Shaping a nanobody against a Parabacteroides DUF721 protein

The starting design is a nanobody whose three binding loops, CDR1 to CDR3, rest against strands and loops of a DUF721 domain-containing protein from Parabacteroides. All structures and outcomes here are computed, not measured at the bench.

Target: MRRTNVQPIGEILRDFFEDNPEIYEKIMEVRIERTWPKILGPMAQQYTSLMYVRDRILYVYMKSAVLRTELLYCKDKLRDSINKELGSGYLFDLVIR

Starting nanobody: QVQLVESGGGLVRTGGSLRLSCAASGSGSRIIVAKWYRQAPGLQREWIATINSDGSANYASSVEGRFTGSRENEETVYLYLNNLEPEDTAVYYCEVALRGSYESYWGQGTQVTVSS

Modelled complex:
Amino acid sequence: MRRTNVQPIGEILRDFFEDNPEIYEKIMEVRIERTWPKILGPMAQQYTSLMYVRDRILYVYMKSAVLRTELLYCKDKLRDSINKELGSGYLFDLVIR
Amino acid sequence: QVQLVESGGGLVRTGGSLRLSCAASGSGSRIIVAKWYRQAPGLQREWIATINSDGSANYASSVEGRFTGSRENEETVYLYLNNLEPEDTAVYYCEVALRGSYESYWGQGTQVTVSS
């Protein structure tokens, strides 16, 4: 007989993240950090000095003014590409400094 | 169903001030982050301000020192436009991220016209 009050692990994780949004934010930040070089290539990691997430906004600090300008022009496409890799619309905005 | 309404635009003389409002309505609407944009005729839409969840704000260099963003509450944010110049004439838009939804919401815009 199957127990109807046993939660699947996926449901437990979802409830945990709803109760702990700061932890979820940090996990998404780590996932984005691993995705960054996949989207932009190896130079992205070399020229990125700092990256963090706050309030569903990704903040990225670039060492290269040329790269910063290029990324600003495609900011919306870049955000959408990251969201596609995350499997959700998590990022609301992308700020490049 | 969530609706986002910008208001507070109008006609004002050079040097004047306006307060724009961006209000989310609907069950459980809570604004995490709001972004203000403007679009003048024939130009591309320009980001001008972001109002964060803690009430802090960031501004485009074109408006820094003149415009101030603030939060009224979790459902409403303001943009105070001071020392307005004719080049500030545009339709002003608000885009918000709401708690509990990955969708972004936009309003129809509010017209600001600054006469010389």
């Amino acid at each position: 007989m199957r127990r109807t009050n046993v939660q699947p692990i996926g449901e437990i994780l979802r409830d945990f993240f709803e109760d702990n949004p700061e932890i979820y934010e940090k996990i998404m930040e780590v996932r984005i950090e691993r995705t960054w070089p996949k989207i932009l290539g190896p130079m992205a990691q070399q020229y990125t000095s700092l990256m963090y997430v706050r309030d569903r906004i990704l903040y990225v600090y670039m060492k290269s003014a040329v790269l910063r300008t290029e990324l600003l022009y495609c900011k919306d496409k870049l955000r959408d590409s990251i969201n596609k890799e995350l499997g959700s619309g998590y990022l609301f905005d992308l700020v490049i400094r | 169903q969530v609706q986002l309404v910008e208001s507070g635009g109008g006609l004002v003389r050079t040097g004047g001030s306006l307060r724009l409002s961006c209000a989310a309505s609907g069950s459980g609407s809570r604004i995490i982050v709001a972004k203000w944009y403007r679009q003048a005729p024939g130009l591309q839409r320009e980001w001008i301000a972001t109002i964060n969840s803690d009430g802090s704000a960031n501004y485009a260099s074109s408006v820094e020192g003149r415009f101030t963003g603030s939060r009224e509450n979790e459902e409403t944010v303001y943009l105070y436009l001071n020392n307005l110049e004719p080049e500030d004439t545009a339709v002003y838009y608000c885009e918000v991220a709401l708690r509990g939804s990955y969708e972004s919401y936009w309003g129809q815009g509010t017209q600001v016209t600054v006469s010389s």

Numbering runs sequentially along each chain, without an antibody scheme. Binder V33, K35, E95, A97 and S104 gather around target F92, and K35 forms a salt bridge with target D93. In CDR2, S53 hydrogen-bonds to target D55 and D54 pairs with target R54. In CDR3, S101 and Y102 make backbone hydrogen bonds to target R56. Each variant mutates the binder and is compared with the baseline, the best design so far.

For A97Y+S104F, the computed result is much weaker binding. Both small CDR3 residues lie against target F92, and with aromatic replacements no reliable pose emerges. The rings may crowd this spot.

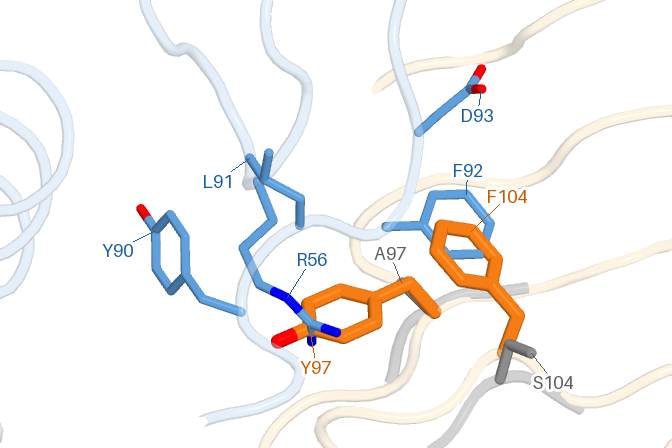
A97Y+S104F overlaid on the baseline pose near target R56, F92 and D93, with old side chains gray, new ones orange and target residues blue. Only one of the repeated predictions is pictured each time, with dashes for its possible hydrogen bonds; some don't hold up in repeat predictions, and the text doesn't count them.

A97Y+S101D seems to hurt predicted binding badly. Tyrosine again replaces the alanine beside target F92, while aspartate replaces a serine bonded to target R56. Despite the opposite charges, the placement becomes uncertain.

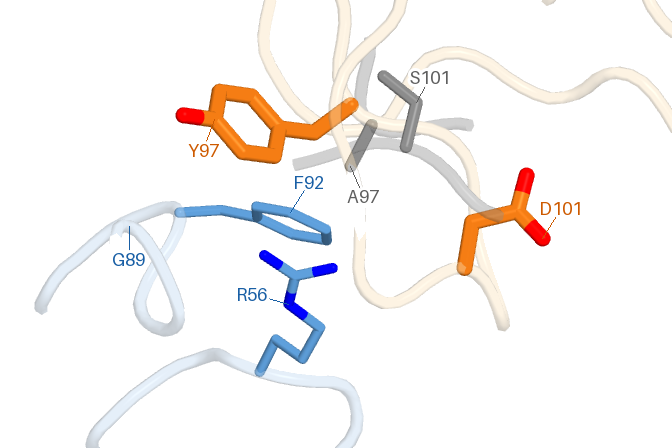
A97Y+S101D with target R56, G89 and F92.

L98Y+S101L is predicted to reduce affinity. In the baseline, L98 only grazes target R56, while S101 makes a backbone bond to it. Bulkier residues might disturb CDR3, but the variant's pose is too doubtful to say.

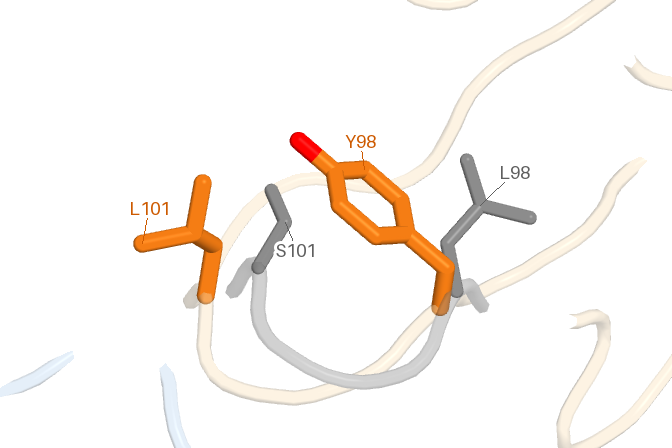
L98Y+S101L overlaid on the baseline pose, with no target residue near enough to draw.

The model suggests that N52Q leaves affinity far higher than before. This CDR2 asparagine only brushes target D55, I57 and Y59. Glutamine, one carbon longer, lies against target R54 and hydrogen-bonds to Y59, so reach probably explains the gain. Binder S56 also gains a hydrogen bond to target R54, and L98 a backbone bond to target R56. This variant becomes the baseline.

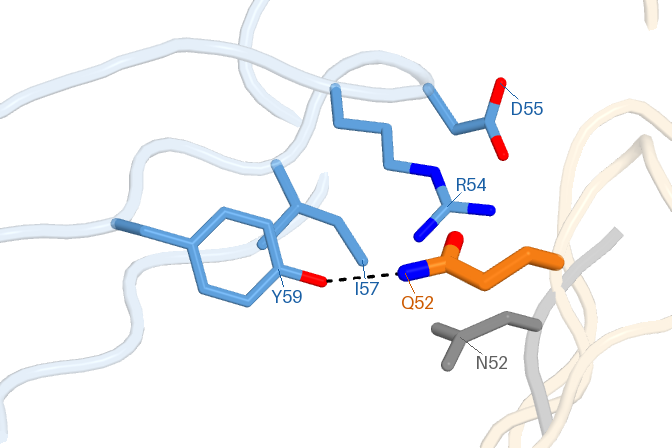
N52Q with target R54, D55, I57 and Y59.

Compared with that baseline, A97P produces much looser predicted binding. Alanine touches target F92, whereas the proline variant finds no dependable placement. Proline restricts the backbone and removes its amide hydrogen, which may distort CDR3.

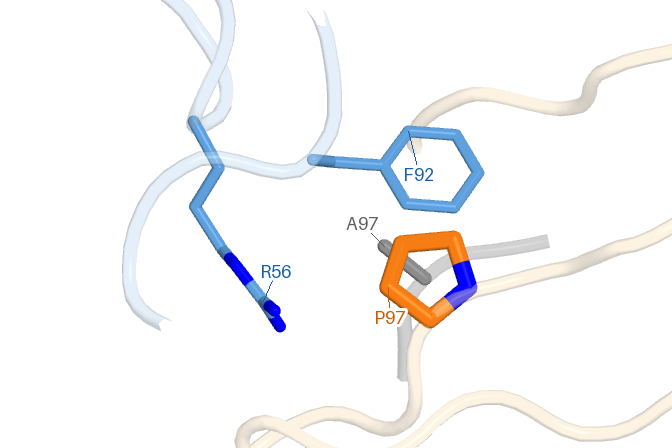
A97P with target R56 and F92.

K35R+S53I is predicted to destabilize the complex severely. K35 contacts target F92 and pairs with D93, though near the like-charged target K75, while S53 bonds to target D55. Arginine keeps the charge in a different shape and isoleucine lacks the hydroxyl. With the pose unresolved, either could be responsible.

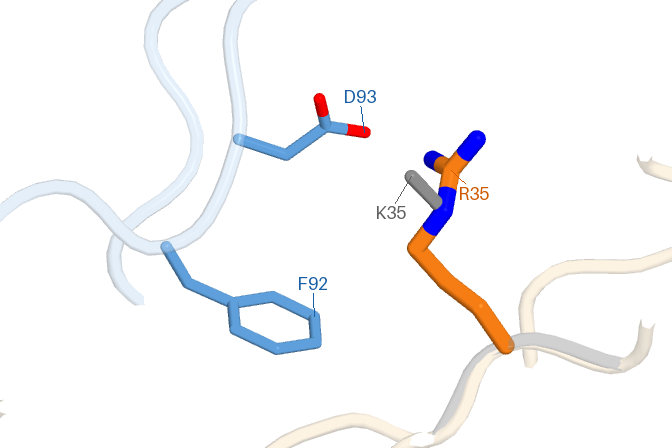
K35R overlaid on the baseline pose beside target F92 and D93.

For Q52N+S101D, computed binding is far weaker. The mutations shorten the residue that reaches target R54 and Y59 and put an acid beside target R56. No clear pose results, and losing glutamine's reach plausibly contributes.

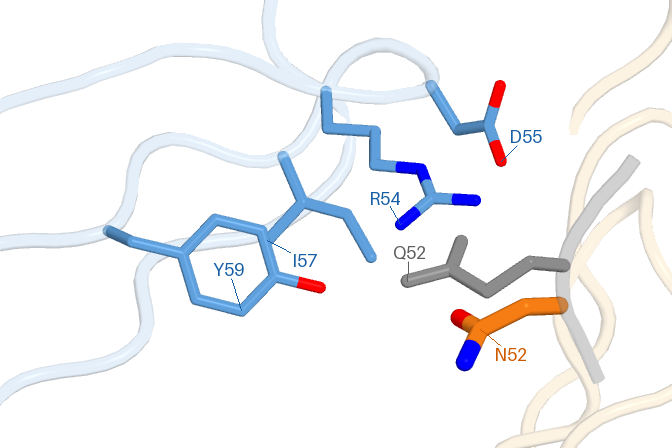
Q52N with target R54, D55, I57 and Y59.

S53P+A97I appears very damaging to predicted binding. Proline removes the hydroxyl available to target D55, and isoleucine adds branched bulk beside target F92. The docking is uncertain, and the two effects cannot be separated.

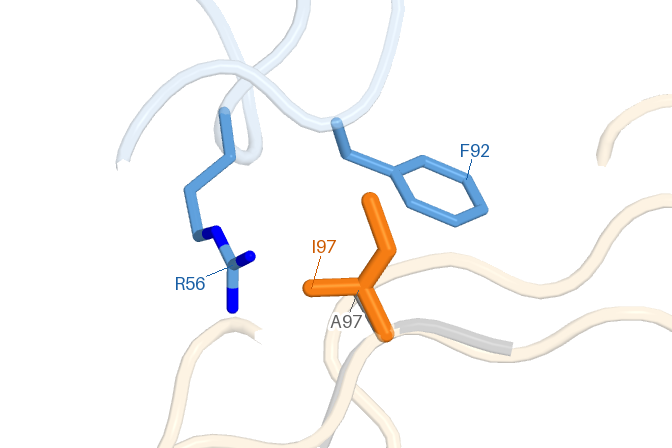
A97I overlaid on the baseline pose near target R56 and F92.

A97V+L98K is modelled as strongly affinity-reducing. Valine enlarges the residue facing target F92, and lysine adds positive charge where L98 makes a backbone bond to target R56. Crowding or repulsion could explain the lack of a settled pose.

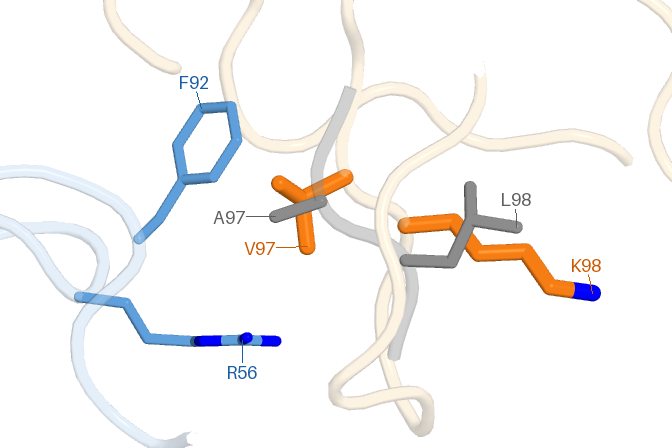
A97V+L98K with target R56 and F92.

The model puts affinity for A97V+Y102F far below the baseline. Y102 lies along target S88, G89 and Y90 and hydrogen-bonds to target Y24. Phenylalanine keeps the ring but drops the hydroxyl. The placement is unreliable, though valine beside target F92 could account for that alone.

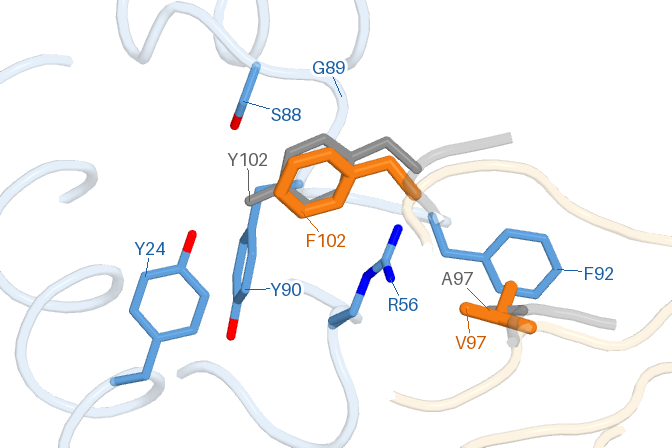
A97V+Y102F with target Y24, R56, Y90 and F92.

V33M+A97F gives much looser predicted binding. Both original residues touch target F92, from CDR1 and CDR3 respectively, and their larger replacements yield no trustworthy pose. Extra hydrophobic surface is presumably useless without room for it.

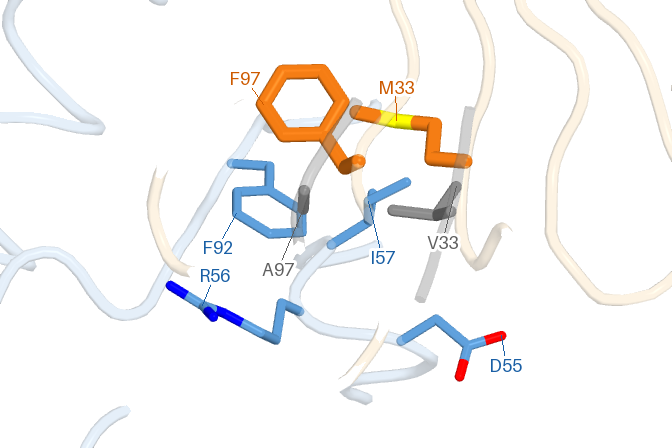
V33M+A97F with target D55, I57 and F92.

T50Y+N58S is predicted to stabilize the complex. In CDR2, T50 scarcely reaches target I57, whereas tyrosine covers I57, D93 and V95 and hydrogen-bonds to D93. A ring with a polar tip suits this mixed hydrophobic and acidic patch. Binder V33 and Q52 also settle against target D55. Position 58 makes no lasting contact either way, so tyrosine is the likelier cause, though it is not tested alone. Both mutations enter the baseline.

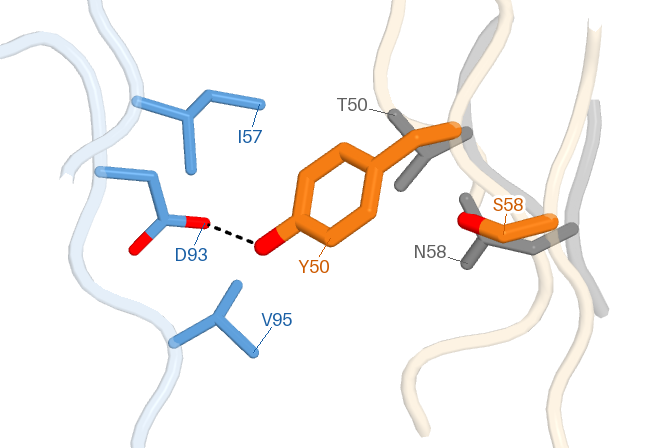
T50Y+N58S with target I57, D93 and V95.

For V33A+S56A, computed binding falls sharply. Alanine trims the valine touching target D55 and F92 and removes the CDR2 hydroxyl bonded to target R54. No firm pose remains, and either loss may matter.

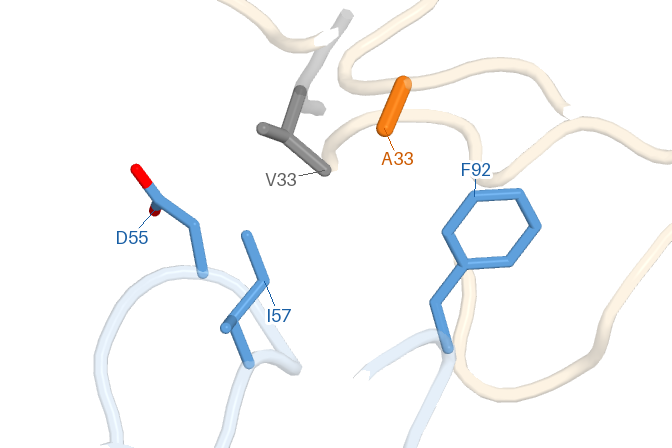
V33A with target D55, I57 and F92.

G28I+S53R seems to help predicted binding. Arginine keeps the backbone bond to target D55, replaces serine's other hydrogen bond with a salt bridge, and reaches target P21. Binder R99 now meets target E18 and pairs with D19, while L98 loses its bond to target R56. Charge pairing plausibly drives the gain, but an indirect effect of CDR1 position 28, which has no steady contact before or after, remains possible. Both mutations are carried forward.

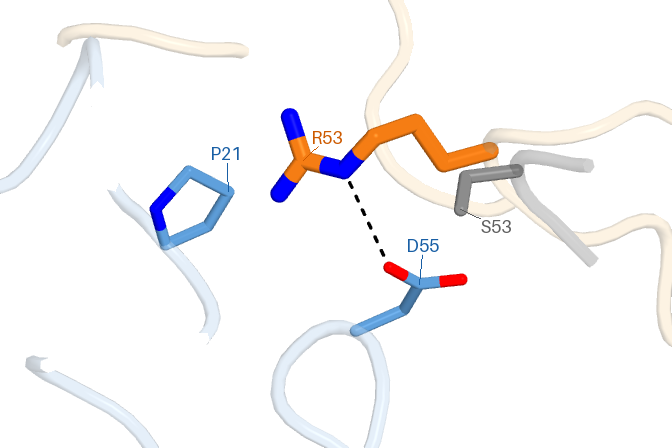
S53R with target P21 and D55.

Y50T+Q52N is predicted to lower affinity. Threonine gives up the contacts with target I57, D93 and V95, and asparagine only skims target I57 and Y59. Binder V33 gains target I57, but R53, S56 and S104 lose contacts with target P21, R54 and F92 respectively. The shorter side chains apparently cannot span the gap.

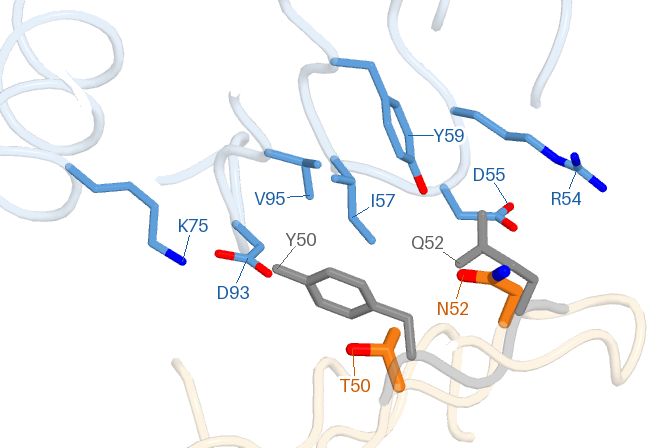
Y50T+Q52N with target R54, I57, Y59, D93 and V95.

The model suggests that Q52T+R53S leaves affinity far lower. Threonine loses the bond to target Y59, and serine still hydrogen-bonds to target D55 but forfeits the salt bridge and P21 contact. Binder V33 shifts from target D55 to I57, S56 releases target R54, and R99 no longer rests on target E18. Length and charge both seem to count here.

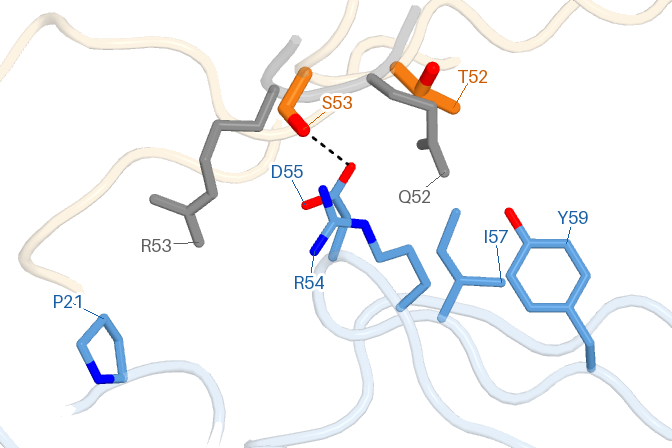
Q52T+R53S with target P21, R54, D55 and Y59.

A97T+S104R produces much looser predicted binding. Two small residues against target F92 become larger, one of them charged, and the pose is no longer credible. Crowding is again a reasonable guess.

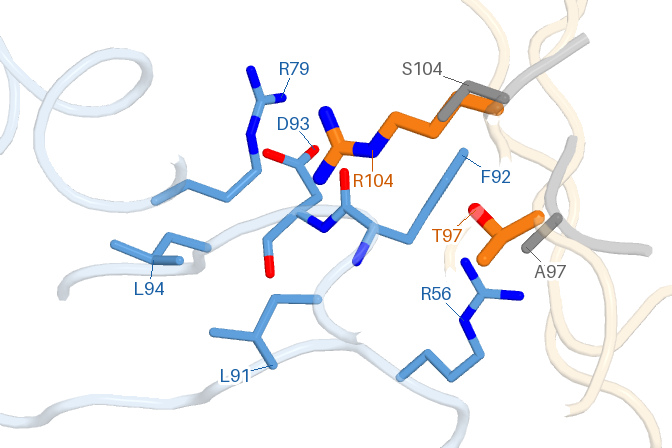
A97T+S104R overlaid on the baseline pose near target R56, F92 and D93.

Y50N+A97D is predicted to destabilize the complex greatly. Asparagine removes the ring covering target I57 and V95, and aspartate brings charge against hydrophobic target F92. Both look unfavorable, although the uncertain placement prevents assigning the loss.

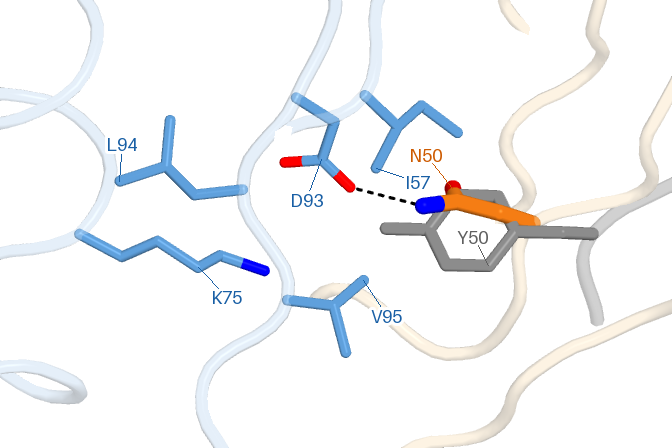
Y50N with target I57, D93 and V95.

The best design overall is G28I+T50Y+N52Q+S53R+N58S, with a confidently modelled interface and far better predicted binding than the start.

Final nanobody: QVQLVESGGGLVRTGGSLRLSCAASGSISRIIVAKWYRQAPGLQREWIAYIQRDGSASYASSVEGRFTGSRENEETVYLYLNNLEPEDTAVYYCEVALRGSYESYWGQGTQVTVSS

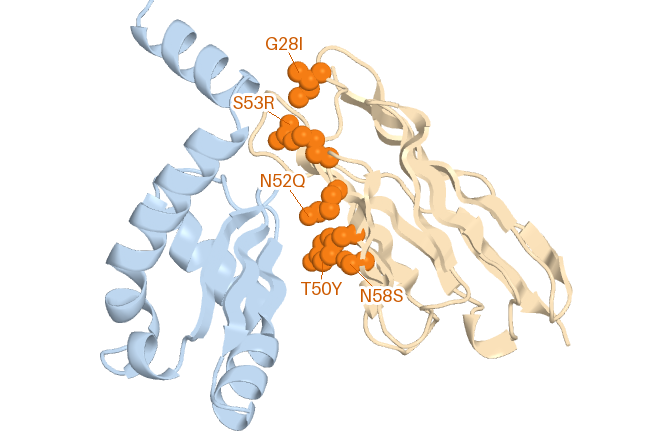
The final complex, with the target pale blue, the binder pale orange and the changed side chains as orange spheres.

The predictions favor a binder that stays compact around target F92 and reaches outward from CDR2. They favor tyrosine at binder position 50 for target I57, D93 and V95, glutamine at 52 for target R54 and Y59, and arginine at 53 for target D55. Only the glutamine's benefit is shown in isolation. Supporting these are binder K35 paired with target D93, D54 and S56 with target R54, R99 with target E18 and D19, and the backbone bonds from S101 and Y102 to target R56.

Around target F92, the predictions favor keeping binder V33, S104 and especially A97. Every variant replacing that alanine fares far worse, although only proline is tried alone. They argue against adding bulk, rigidity or charge at 97, and against shortening the CDR2 side chains that reach the target.